# Reading a minibinder's interface with a DUF4376 domain-containing protein

The binder in this tutorial covers a surface of a DUF4376 domain-containing protein built mostly from strands and loops, where hydrophobic side chains lie among polar ones and exposed backbone. It is a 65-residue minibinder that meets this surface mainly with two helices. Every structure and binding outcome here is a computer prediction, and none has been measured.

Target sequence: MKNFGKMVASREVIDIPGEQIGVNEEGEPVFAPDQKQPVLIFRDVNGADWFDLAKEYPHAFYIALDDENRIISMTDDYQHSQIADYNLVGIDNDFGFTFGPGGTVYGATWTGSEIISPASDTVPDEISRRQFFQQLAVAGIITNAEALAAMKSGAVPQALQAIIDALPTEQDRFNAEMLVIGADTFNRLHALTETVRLAMQWTEEQRDSFWLEASKL

Starting binder sequence: MSLSEVIKFQKNNVKSFTELYENGGKLTDEEKEVIKDFLKNGPKYGPDFLKEFDIDLLKEIVKSR

Folding the sequences together gives this model.
């Protein structure tokens, strides 16, 4: 990881050598006139050229940060990081984020050591009973009718009932059923939630995504 | 630097500025002038020079504040 700082852009003239346009009567090459072309060059606070910096300190990815460390650009090609007035950082891990059209990285925060989801996407520890059953229906795990029955009458959806019934002791089954029927909130980290997660063959990331999406309901 | 290399360099500039704009970033006046010159001068390199770019988007960026 290297923090390159903010770049300053300036128009600088580069020389374009003329191309060979023919051969004269003596067999010697004839060249078009040389051209001068202004281009936009990016330099750090010390005047070092961005391309020289990137070649000296190569990284897998380059991110550009606003003043609140939110990521507004990410690329794997330093030639596409020609951006002035944003803090430019080289990193060697994508932290599970994607870039380009439809990428997940835009708006995420750089902490100085990792990329984290935007602050507004913090996974809550608890969701309401309505959010839990409604999200199960949204995710296709239960039917809409089952979600409504759970809310209207406390009926346990078949997928959850099967999980409860597979618990090893009568006391575990009773306790789980009482929680599913009676809880006003569902905690992401509760032992019952872990049982459901394992039965669903969910990763912890899939469980957290479920809670996050439910919380938006 | 050859003409083809200068063209690639300028295309990479415009791609960087487009990404910045699309993600809510703000371009400097110099960066907008680069896009403006790119649109004006691009057709001189051939009728297909600008085909890989969204011309309407580039015009929007030049007019942005």
């Amino acid at each position: 990881m290297k923090n390159f700082g903010k770049m300053v852009a300036s128009r600088e003239v580069i020389d374009i050598p003329g191309e060979q346009i023919g051969v004269n009567e003596e067999g010697e090459p004839v060249f078009a006139p040389d051209q001068k072309q202004p281009v936009l060059i990016f330099r750090d606070v010390n005047g070092a050229d961005w391309f020289d910096l990137a070649k000296e300190y190569p990284h897998a990815f380059y991110i550009a940060l606003d003043d609140e460390n939110r990521i507004i650009s990410m690329t794997d090609d330093y030639q596409h990081s020609q951006i002035a007035d944003y803090n430019l950082v080289g990193i060697d891990n994508d932290f599970g984020f994607t870039f380009g059209p439809g990428g997940t990285v835009y708006g995420a925060t750089w902490t100085g050591s990792e990329i984290i989801s935007p602050a507004s996407d913090t996974v809550p520890d608890e969701i309401s009973r309505r959010q839990f059953f409604q999200q199960l229906a949204v995710a296709g795990i239960i039917t809409n009718a089952e979600a409504l029955a759970a809310m209207k009458s406390g009926a346990v959806p078949q997928a959850l009932q099967a999980i409860i019934d597979a618990l090893p002791t009568e006391q575990d089954r009773f306790n789980a059923e009482m929680l599913v029927i009676g809880a006003d909130t569902f905690n992401r980290l509760h032992a019952l939630t872990e049982t459901v997660r394992l039965a669903m063959q969910w990763t912890e990331e899939q469980r957290d995504s479920f809670w996050l999406e439910a919380s938006k309901l | 630097m050859s003409l083809s290399e200068v063209i690639k360099f300028q295309k990479n500039n415009v791609k960087s500025f487009t990404e910045l704009y699309e993600n809510g970033g703000k371009l400097t006046d110099e960066e907008k002038e680069v896009i403006k010159d790119f649109l004006k001068n691009g057709p001189k390199y051939g009728p297909d020079f600008l085909k890989e770019f969204d011309i309407d988007l580039l015009k929007e960026i030049v007019k942005s504040r």

Each design applies a few edits to the running best, initially the starting binder, and is compared with it. Edits always refer to binder residues.

## 1. N23F and E31H

Do N23F and E31H leave the predicted affinity intact? No, it drops sharply, and the starting binder remains the running best.

N23, in the binder's first helix, hydrogen-bonds to the backbone of target I72 and rests against I72 and Y106. E31, in the second helix, bonds to the backbone of target A84. Phenylalanine's side chain cannot hydrogen-bond, and histidine differs from glutamate in shape and charge, so both links are plausibly at risk. The variant cannot be placed reliably, which leaves its new contacts unknown.

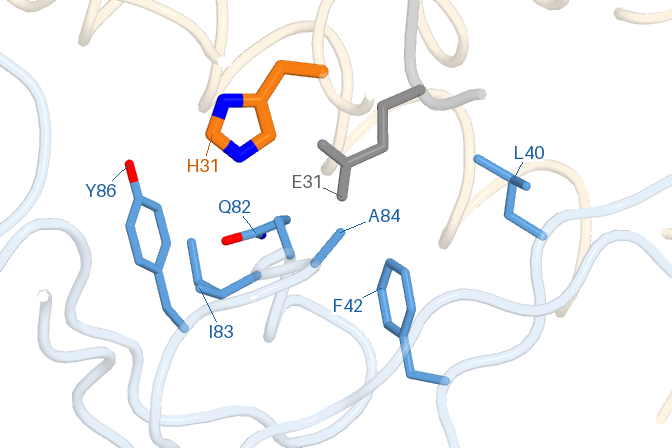
E31H near target Q82, I83, A84 and Y86, with the old side chain gray, the new one orange and target residues blue. Dashes in these pictures mark polar contacts in a single prediction; the text goes by what most predictions agree on, which may be fewer bonds.

## 2. V6A, L20M and D37Q

Judge the variant with V6A, L20M and D37Q: does predicted binding drop? Yes, steeply, so the edits are discarded.

In the first helix, V6 touches target I16, while L20 sits in a hydrophobic patch formed by target I72, I83 and Y86. D37, in the second helix, makes a salt bridge with target R11. The edits shrink the first side chain, make the second more flexible and neutralize the third. No dependable bound structure emerges to show which change matters.

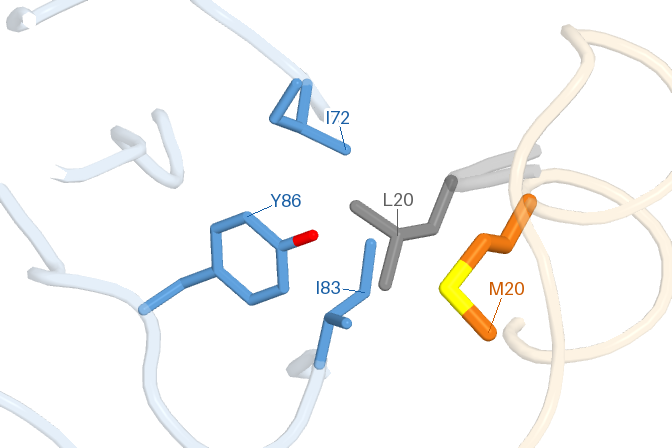
L20M beside target I72, I83 and Y86.

## 3. F9M, N12F and D37S

Can you make F9M, N12F and D37S without worrying about losing binding? No, binding is predicted to fall, and the starting binder stays.

F9, in the first helix, lies against target V39, L40, F51 and Q82. A turn later, N12 hydrogen-bonds to target Q79 and H80. Methionine keeps position 9 hydrophobic, but phenylalanine cannot supply N12's bonds, and serine lacks the charge D37 offers target R11. These are possible costs only, since the binding arrangement is uncertain.

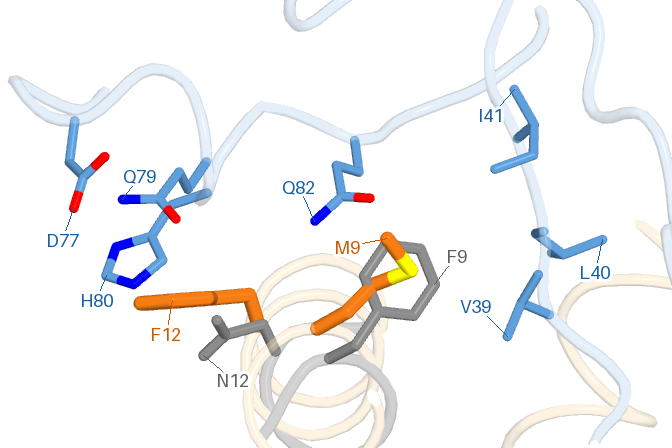
F9M and N12F near target V39, L40, Q79, H80 and Q82.

## 4. E19M, L20Y and G25Q

After E19M, L20Y and G25Q, does predicted binding go down? Yes, a long way, and none is kept.

Binder E19, in the first helix, hydrogen-bonds to target S73 and Y106, a job methionine is poorly equipped for. Tyrosine brings a bulky ring and a hydroxyl to L20's hydrophobic site. G25, in the loop between the helices, only grazes target Y86, but glycine allows turns that other residues resist. Any of these could contribute, and the model offers no trustworthy complex to check.

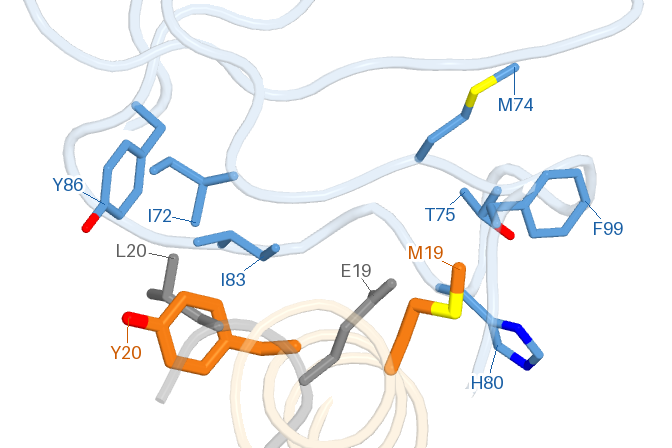
E19M and L20Y near target I72, M74, H80, I83 and Y86.

## 5. N12R and L20M

Do N12R and L20M preserve the predicted affinity? No, it falls heavily, and the running best is unchanged.

Arginine puts a long, positive side chain where the short N12 bonds to target Q79 and H80. Methionine again replaces the branched leucine facing target I72, I83 and Y86, and again the binder finds no convincing placement. Two large losses make L20M a suspect, though it has company both times.

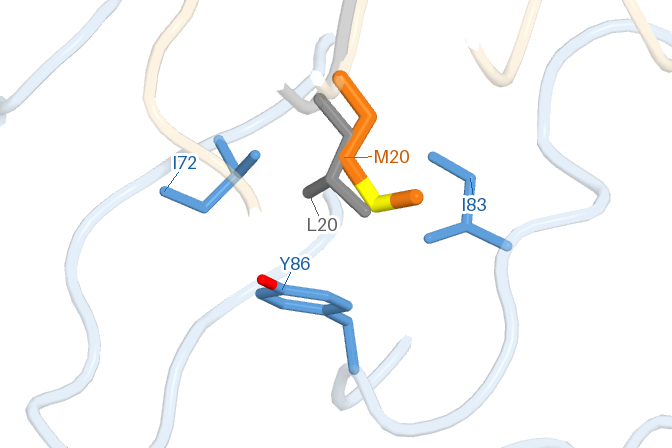
L20M against the target patch of I72, I83 and Y86.

## 6. L3Q and N13Q

Consider the variant with L3Q and N13Q: does predicted binding drop? No, it climbs greatly, and this design becomes the running best, carrying both edits forward.

At the start of the first helix, Q3 touches target I16 just as L3 did. Mid-helix, N13 had only a hydrogen bond to target Q82. Glutamine, one carbon longer, keeps that bond, reaches the backbone of target L40 and nestles against F42 and Q82. Nearby, binder F9 gains a backbone bond to Q82, and binder K15 and S16 settle against target H80, although binder F17 leaves L40.

The extra reach at position 13 is the likelier explanation, because it bridges a target strand and loop, but neither edit is tested alone.

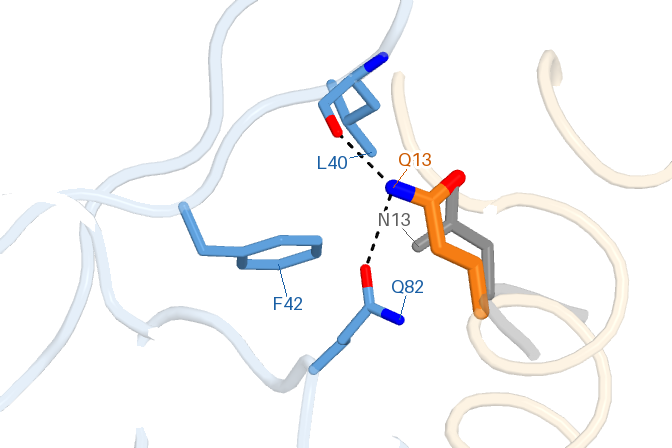
N13Q among target L40, F42 and Q82.

## 7. S2L, Q13E and E19V

Can you introduce S2L, Q13E and E19V and expect to keep binding? No, it likely drops, so design 6 remains the running best.

Near the binder's N-terminus, L2 only brushes target I16 and P17, little more than serine did. E13 still touches target Q82 but loses the hydrogen bonds and the F42 contact. Glutamate has glutamine's length without its donor group, which suggests that length alone is insufficient. V19 touches target S73 but gives up the bonds to S73, Y106 and the M74 backbone. New contacts from binder M1 and E30 evidently do not compensate.

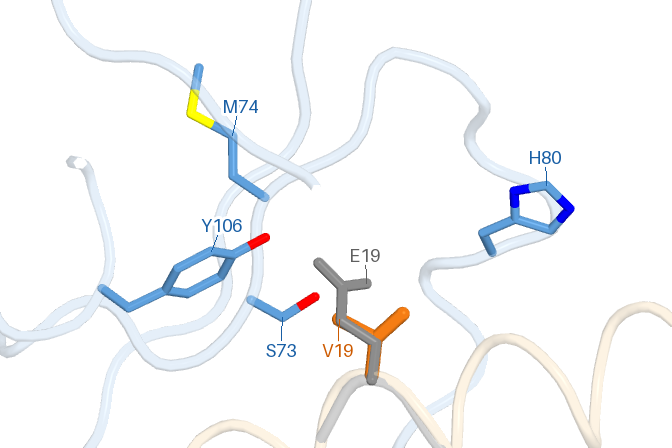
E19V near target S73, M74, H80 and Y106.

## 8. Q3H, S16T and E31I

With Q3H, S16T and E31I, is predicted binding going down? Yes, by a wide margin, and the edits are dropped.

H3 has only a faint touch with target I16. In the first helix, S16 bonds to the backbones of target H80 and Q82; threonine adds contact with S81 and I83 but loses the Q82 bond. I31 gives up the bond to the target's A84 backbone and merely skims L40. Binder F9 and E19 also lose hydrogen bonds. One reading is that added bulk is a poor trade for well-placed polar groups here.

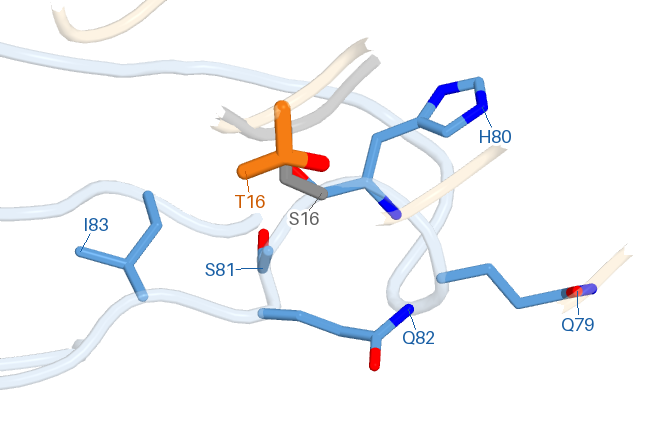
S16T beside the target loop residues Q79, H80, S81, Q82 and I83.

## 9. Q3W, V6L and F17W

Do Q3W, V6L and F17W leave the predicted affinity intact? Yes, it is about the same, and design 6 keeps its place.

W3 and L6 retain contact with target I16 and extend to Q37. In the first helix, W17 keeps phenylalanine's contact with target F42, adds L40 and bonds to the Q82 backbone. Meanwhile binder F9 loses its V39 contact and its own bond to Q82. These sites seem to have room for larger side chains, with gains and losses perhaps cancelling.

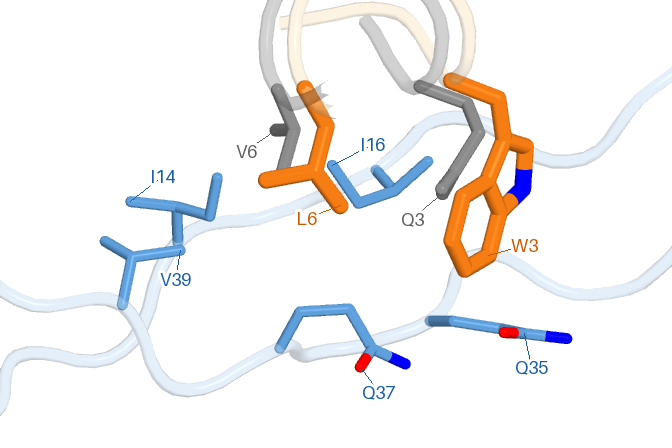
V6L and Q3W near target I14, I16, Q37 and V39.

## 10. N12A, N23V and D37W

Weigh the variant with N12A, N23V and D37W: does predicted binding drop? Yes, it does, and the edits are left behind.

A12 still touches target Q79 but cannot make asparagine's bonds to Q79 and H80. V23 stays against target I72 and Y106 without the backbone bond to I72. W37 trades the salt bridge with target R11 for contact with Q37, and binder E19 loses its bond to target S73. Each edit swaps a polar link for simple contact, which probably accounts for the decline collectively.

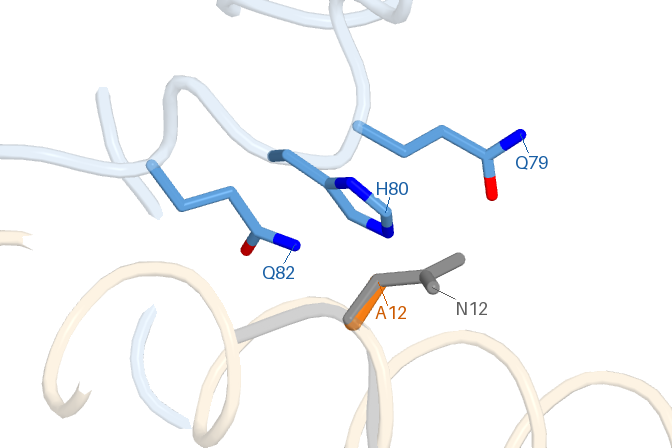
N12A facing target Q79, H80 and Q82.

## 11. F9S and K26F

Can you make F9S and K26F without putting binding at risk? No, a large loss is predicted, and design 6 stands.

In the running best, F9 lies against target V39, I41, F51 and Q82. Small, polar serine would leave that largely hydrophobic site mostly empty. K26, in the connecting loop, bonds to target Y86 through its backbone, which phenylalanine could do in principle if the loop kept its shape. The complex is too uncertain to settle either point.

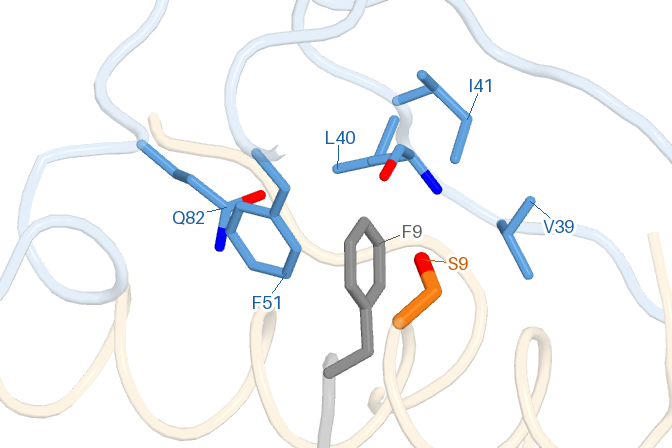
F9S near target V39, L40, I41, F51 and Q82.

## 12. Q3E and G25N

After Q3E and G25N, does predicted binding go down? Yes, it falls, and neither edit is kept.

E3 leaves target I16 and lies close to the target's E19, where like charges would repel. N25 makes a firmer contact with target I72 than glycine did, but binder N23 loses its packing there, and binder K26 and E31 lose their bonds to target Y86 and A84. Charge repulsion and a disturbed loop are both plausible causes.

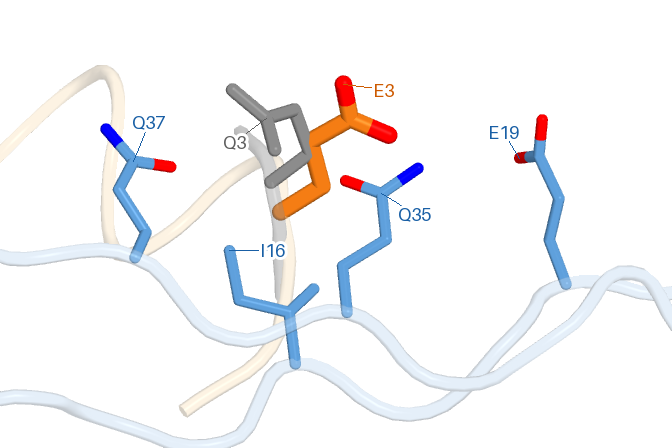
Q3E near target I16, E19, Q35 and Q37.

## 13. Q3I, L20N and E33Q

Does the predicted affinity survive Q3I, L20N and E33Q? No, it drops severely, leaving design 6 in front.

I3 makes only marginal contact with target I16. In the second helix, Q33 is as loosely associated with target R11 as glutamate was. N20 keeps touching target I83 and Y86 but loses I72, and binder F9, K15 and E19 each lose an interaction. A polar amide in leucine's hydrophobic site looks like the main cost, though it is not isolated.

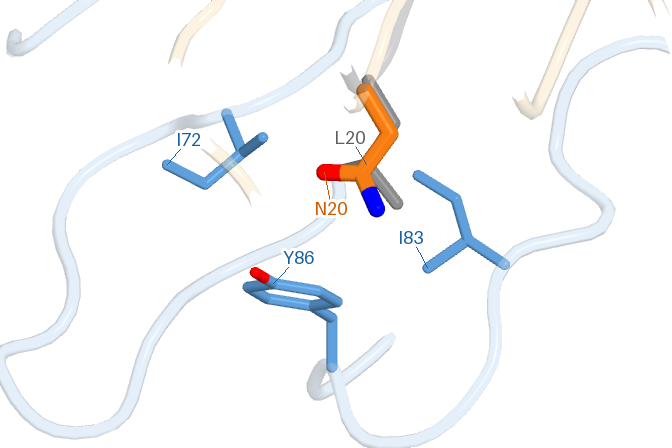
N20, from the L20N edit, beside target I72, I83 and Y86.

## 14. F17Y and L20F

Judge the variant with F17Y and L20F: does predicted binding weaken? Yes, greatly, and both edits are set aside.

Y17 touches target F42 as phenylalanine did. F20 keeps leucine's partners and adds target A64 and S73, yet binder F9, K15 and E19 lose interactions with target Q82, H80 and M74, respectively. The ring may nudge the helix out of its best position, although tyrosine's hydroxyl could also matter. Touching more of the target does not guarantee a better prediction.

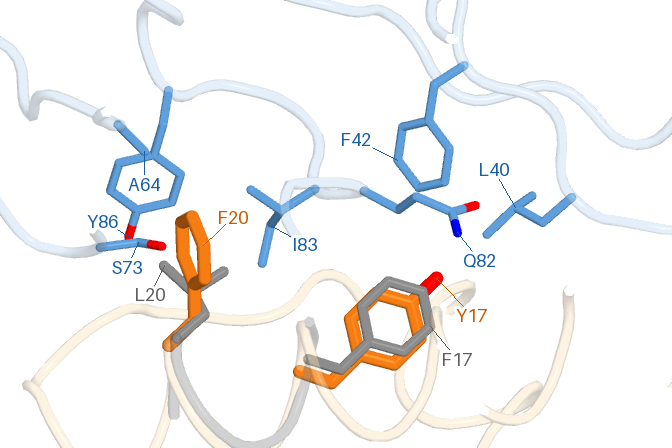
L20F and F17Y near target F42, A64, S73, I83 and Y86.

## 15. E33P and V34G

Can you make E33P and V34G without worrying about losing binding? Yes, it should hold roughly steady, though design 6 remains the running best.

Both positions lie in the second helix. P33, like glutamate, scarcely reaches target R11, and G34 gives up most of valine's contact with target L40. Binder Q13 and F17 now touch L40, perhaps compensating, while some other first-helix contacts fade. Proline and glycine usually destabilize helices, so this result is no assurance about folding.

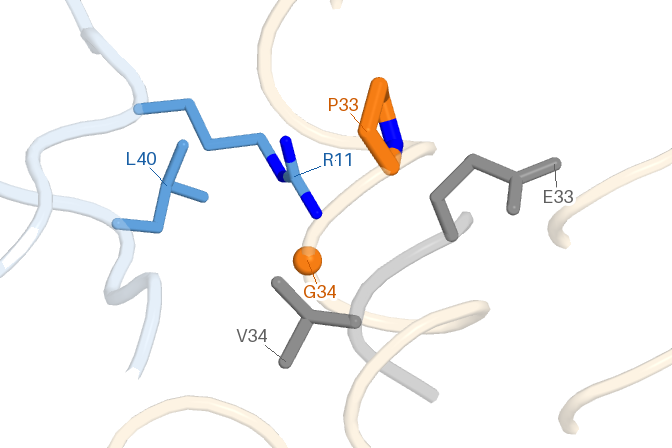
V34G and E33P near target R11 and L40.

## 16. F9L, E30D and L50T

After F9L, E30D and L50T, is predicted binding going down? No, it goes up instead, and this design becomes the running best with all three edits.

L9 keeps the backbone bond to target Q82 but loses the ring's packing against V39, I41, F51 and Q82. Early in the second helix, E30 hardly reached target R11 or L40, whereas the shorter D30 forms a salt bridge with R11. Position 50, in a loop, has no lasting target contact before or after. The salt bridge may help, but the credit cannot be divided. Position 9 evidently does not require an aromatic ring in this combination.

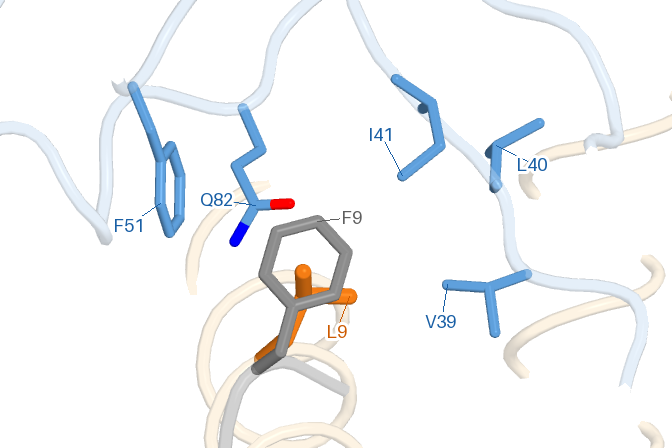
F9L near target V39, L40, I41, F51 and Q82.

## 17. S2T, D37E and Y45L

Do S2T, D37E and Y45L leave the predicted affinity intact? Yes, it is essentially unchanged, and design 16 stays the running best.

T2 grazes target I16 as serine did, and position 45, in the second helix, remains out of regular contact. D37 no longer engages the target consistently in the running best, and the longer E37 restores its salt bridge with R11. That may add little because binder D30 already pairs with this arginine.

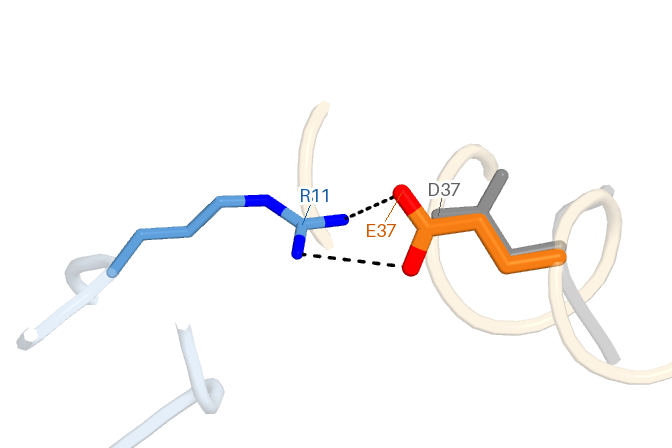
D37E beside target R11.

## 18. I7V and G25I

Assess the variant with I7V and G25I: does predicted binding drop? Yes, drastically, so design 16 is retained.

I7, in the first helix, has no persistent target contact, and G25 only skims target Y86. The variant has no reliable bound structure, and the old contacts do not explain the loss. Branched isoleucine may strain a turn that needs glycine, consistent with the losses accompanying G25Q and G25N, while valine could alter the binder's internal packing.

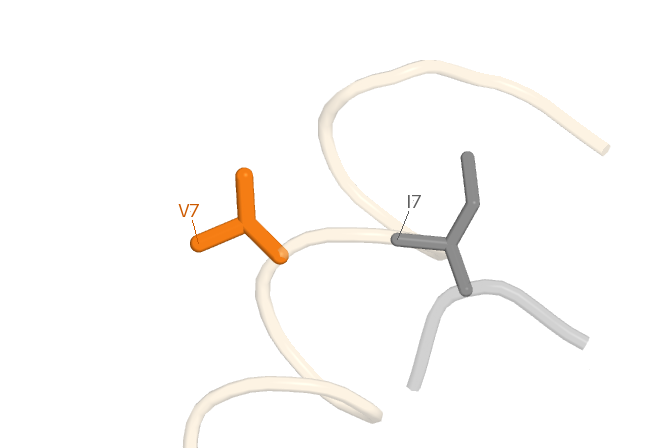
I7V, with the variant laid onto the earlier design's pose and no target residue near enough to draw.

## What this target wants from a binder

The best design overall is design 16, carrying L3Q, F9L, N13Q, E30D and L50T. Its modelled interface is confident, and its predicted binding is far better than the starting binder's.

Final binder sequence: MSQSEVIKLQKNQVKSFTELYENGGKLTDDEKEVIKDFLKNGPKYGPDFTKEFDIDLLKEIVKSR

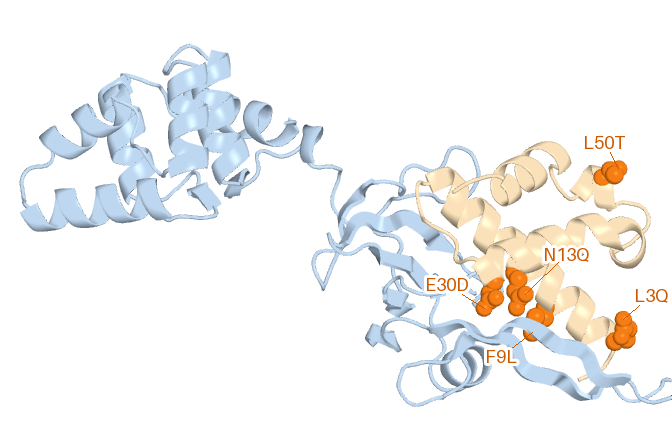
The whole final complex, with the target pale blue, the binder pale orange and side chains that differ from the start as orange spheres.

The predictions favor a first helix with precisely placed polar groups. Binder Q13 bridges target Q82 and the L40 backbone, N12 and S16 bond to the target loop around H80, E19 reaches S73, M74 and Y106, and N23 bonds to the I72 backbone. Beyond that helix, they favor glycine at 25, glutamate at 31 for the target's A84 backbone, and an acidic partner for target R11, supplied here by D30.

Among hydrophobic positions, they favor leucine at 20 against target I72, I83 and Y86, since every design replacing it fares far worse. Position 9 accommodates leucine or phenylalanine, and position 17 phenylalanine or tryptophan beside target F42. Positions 33 and 34 appear forgiving.

Because the edits come in groups, the cautions are inferences too. The predictions weigh against serine at 9, glutamate at 13, a negative charge at 3 near the target's E19, a side chain at 25, and trading the first helix's hydrogen bonds for hydrophobic bulk.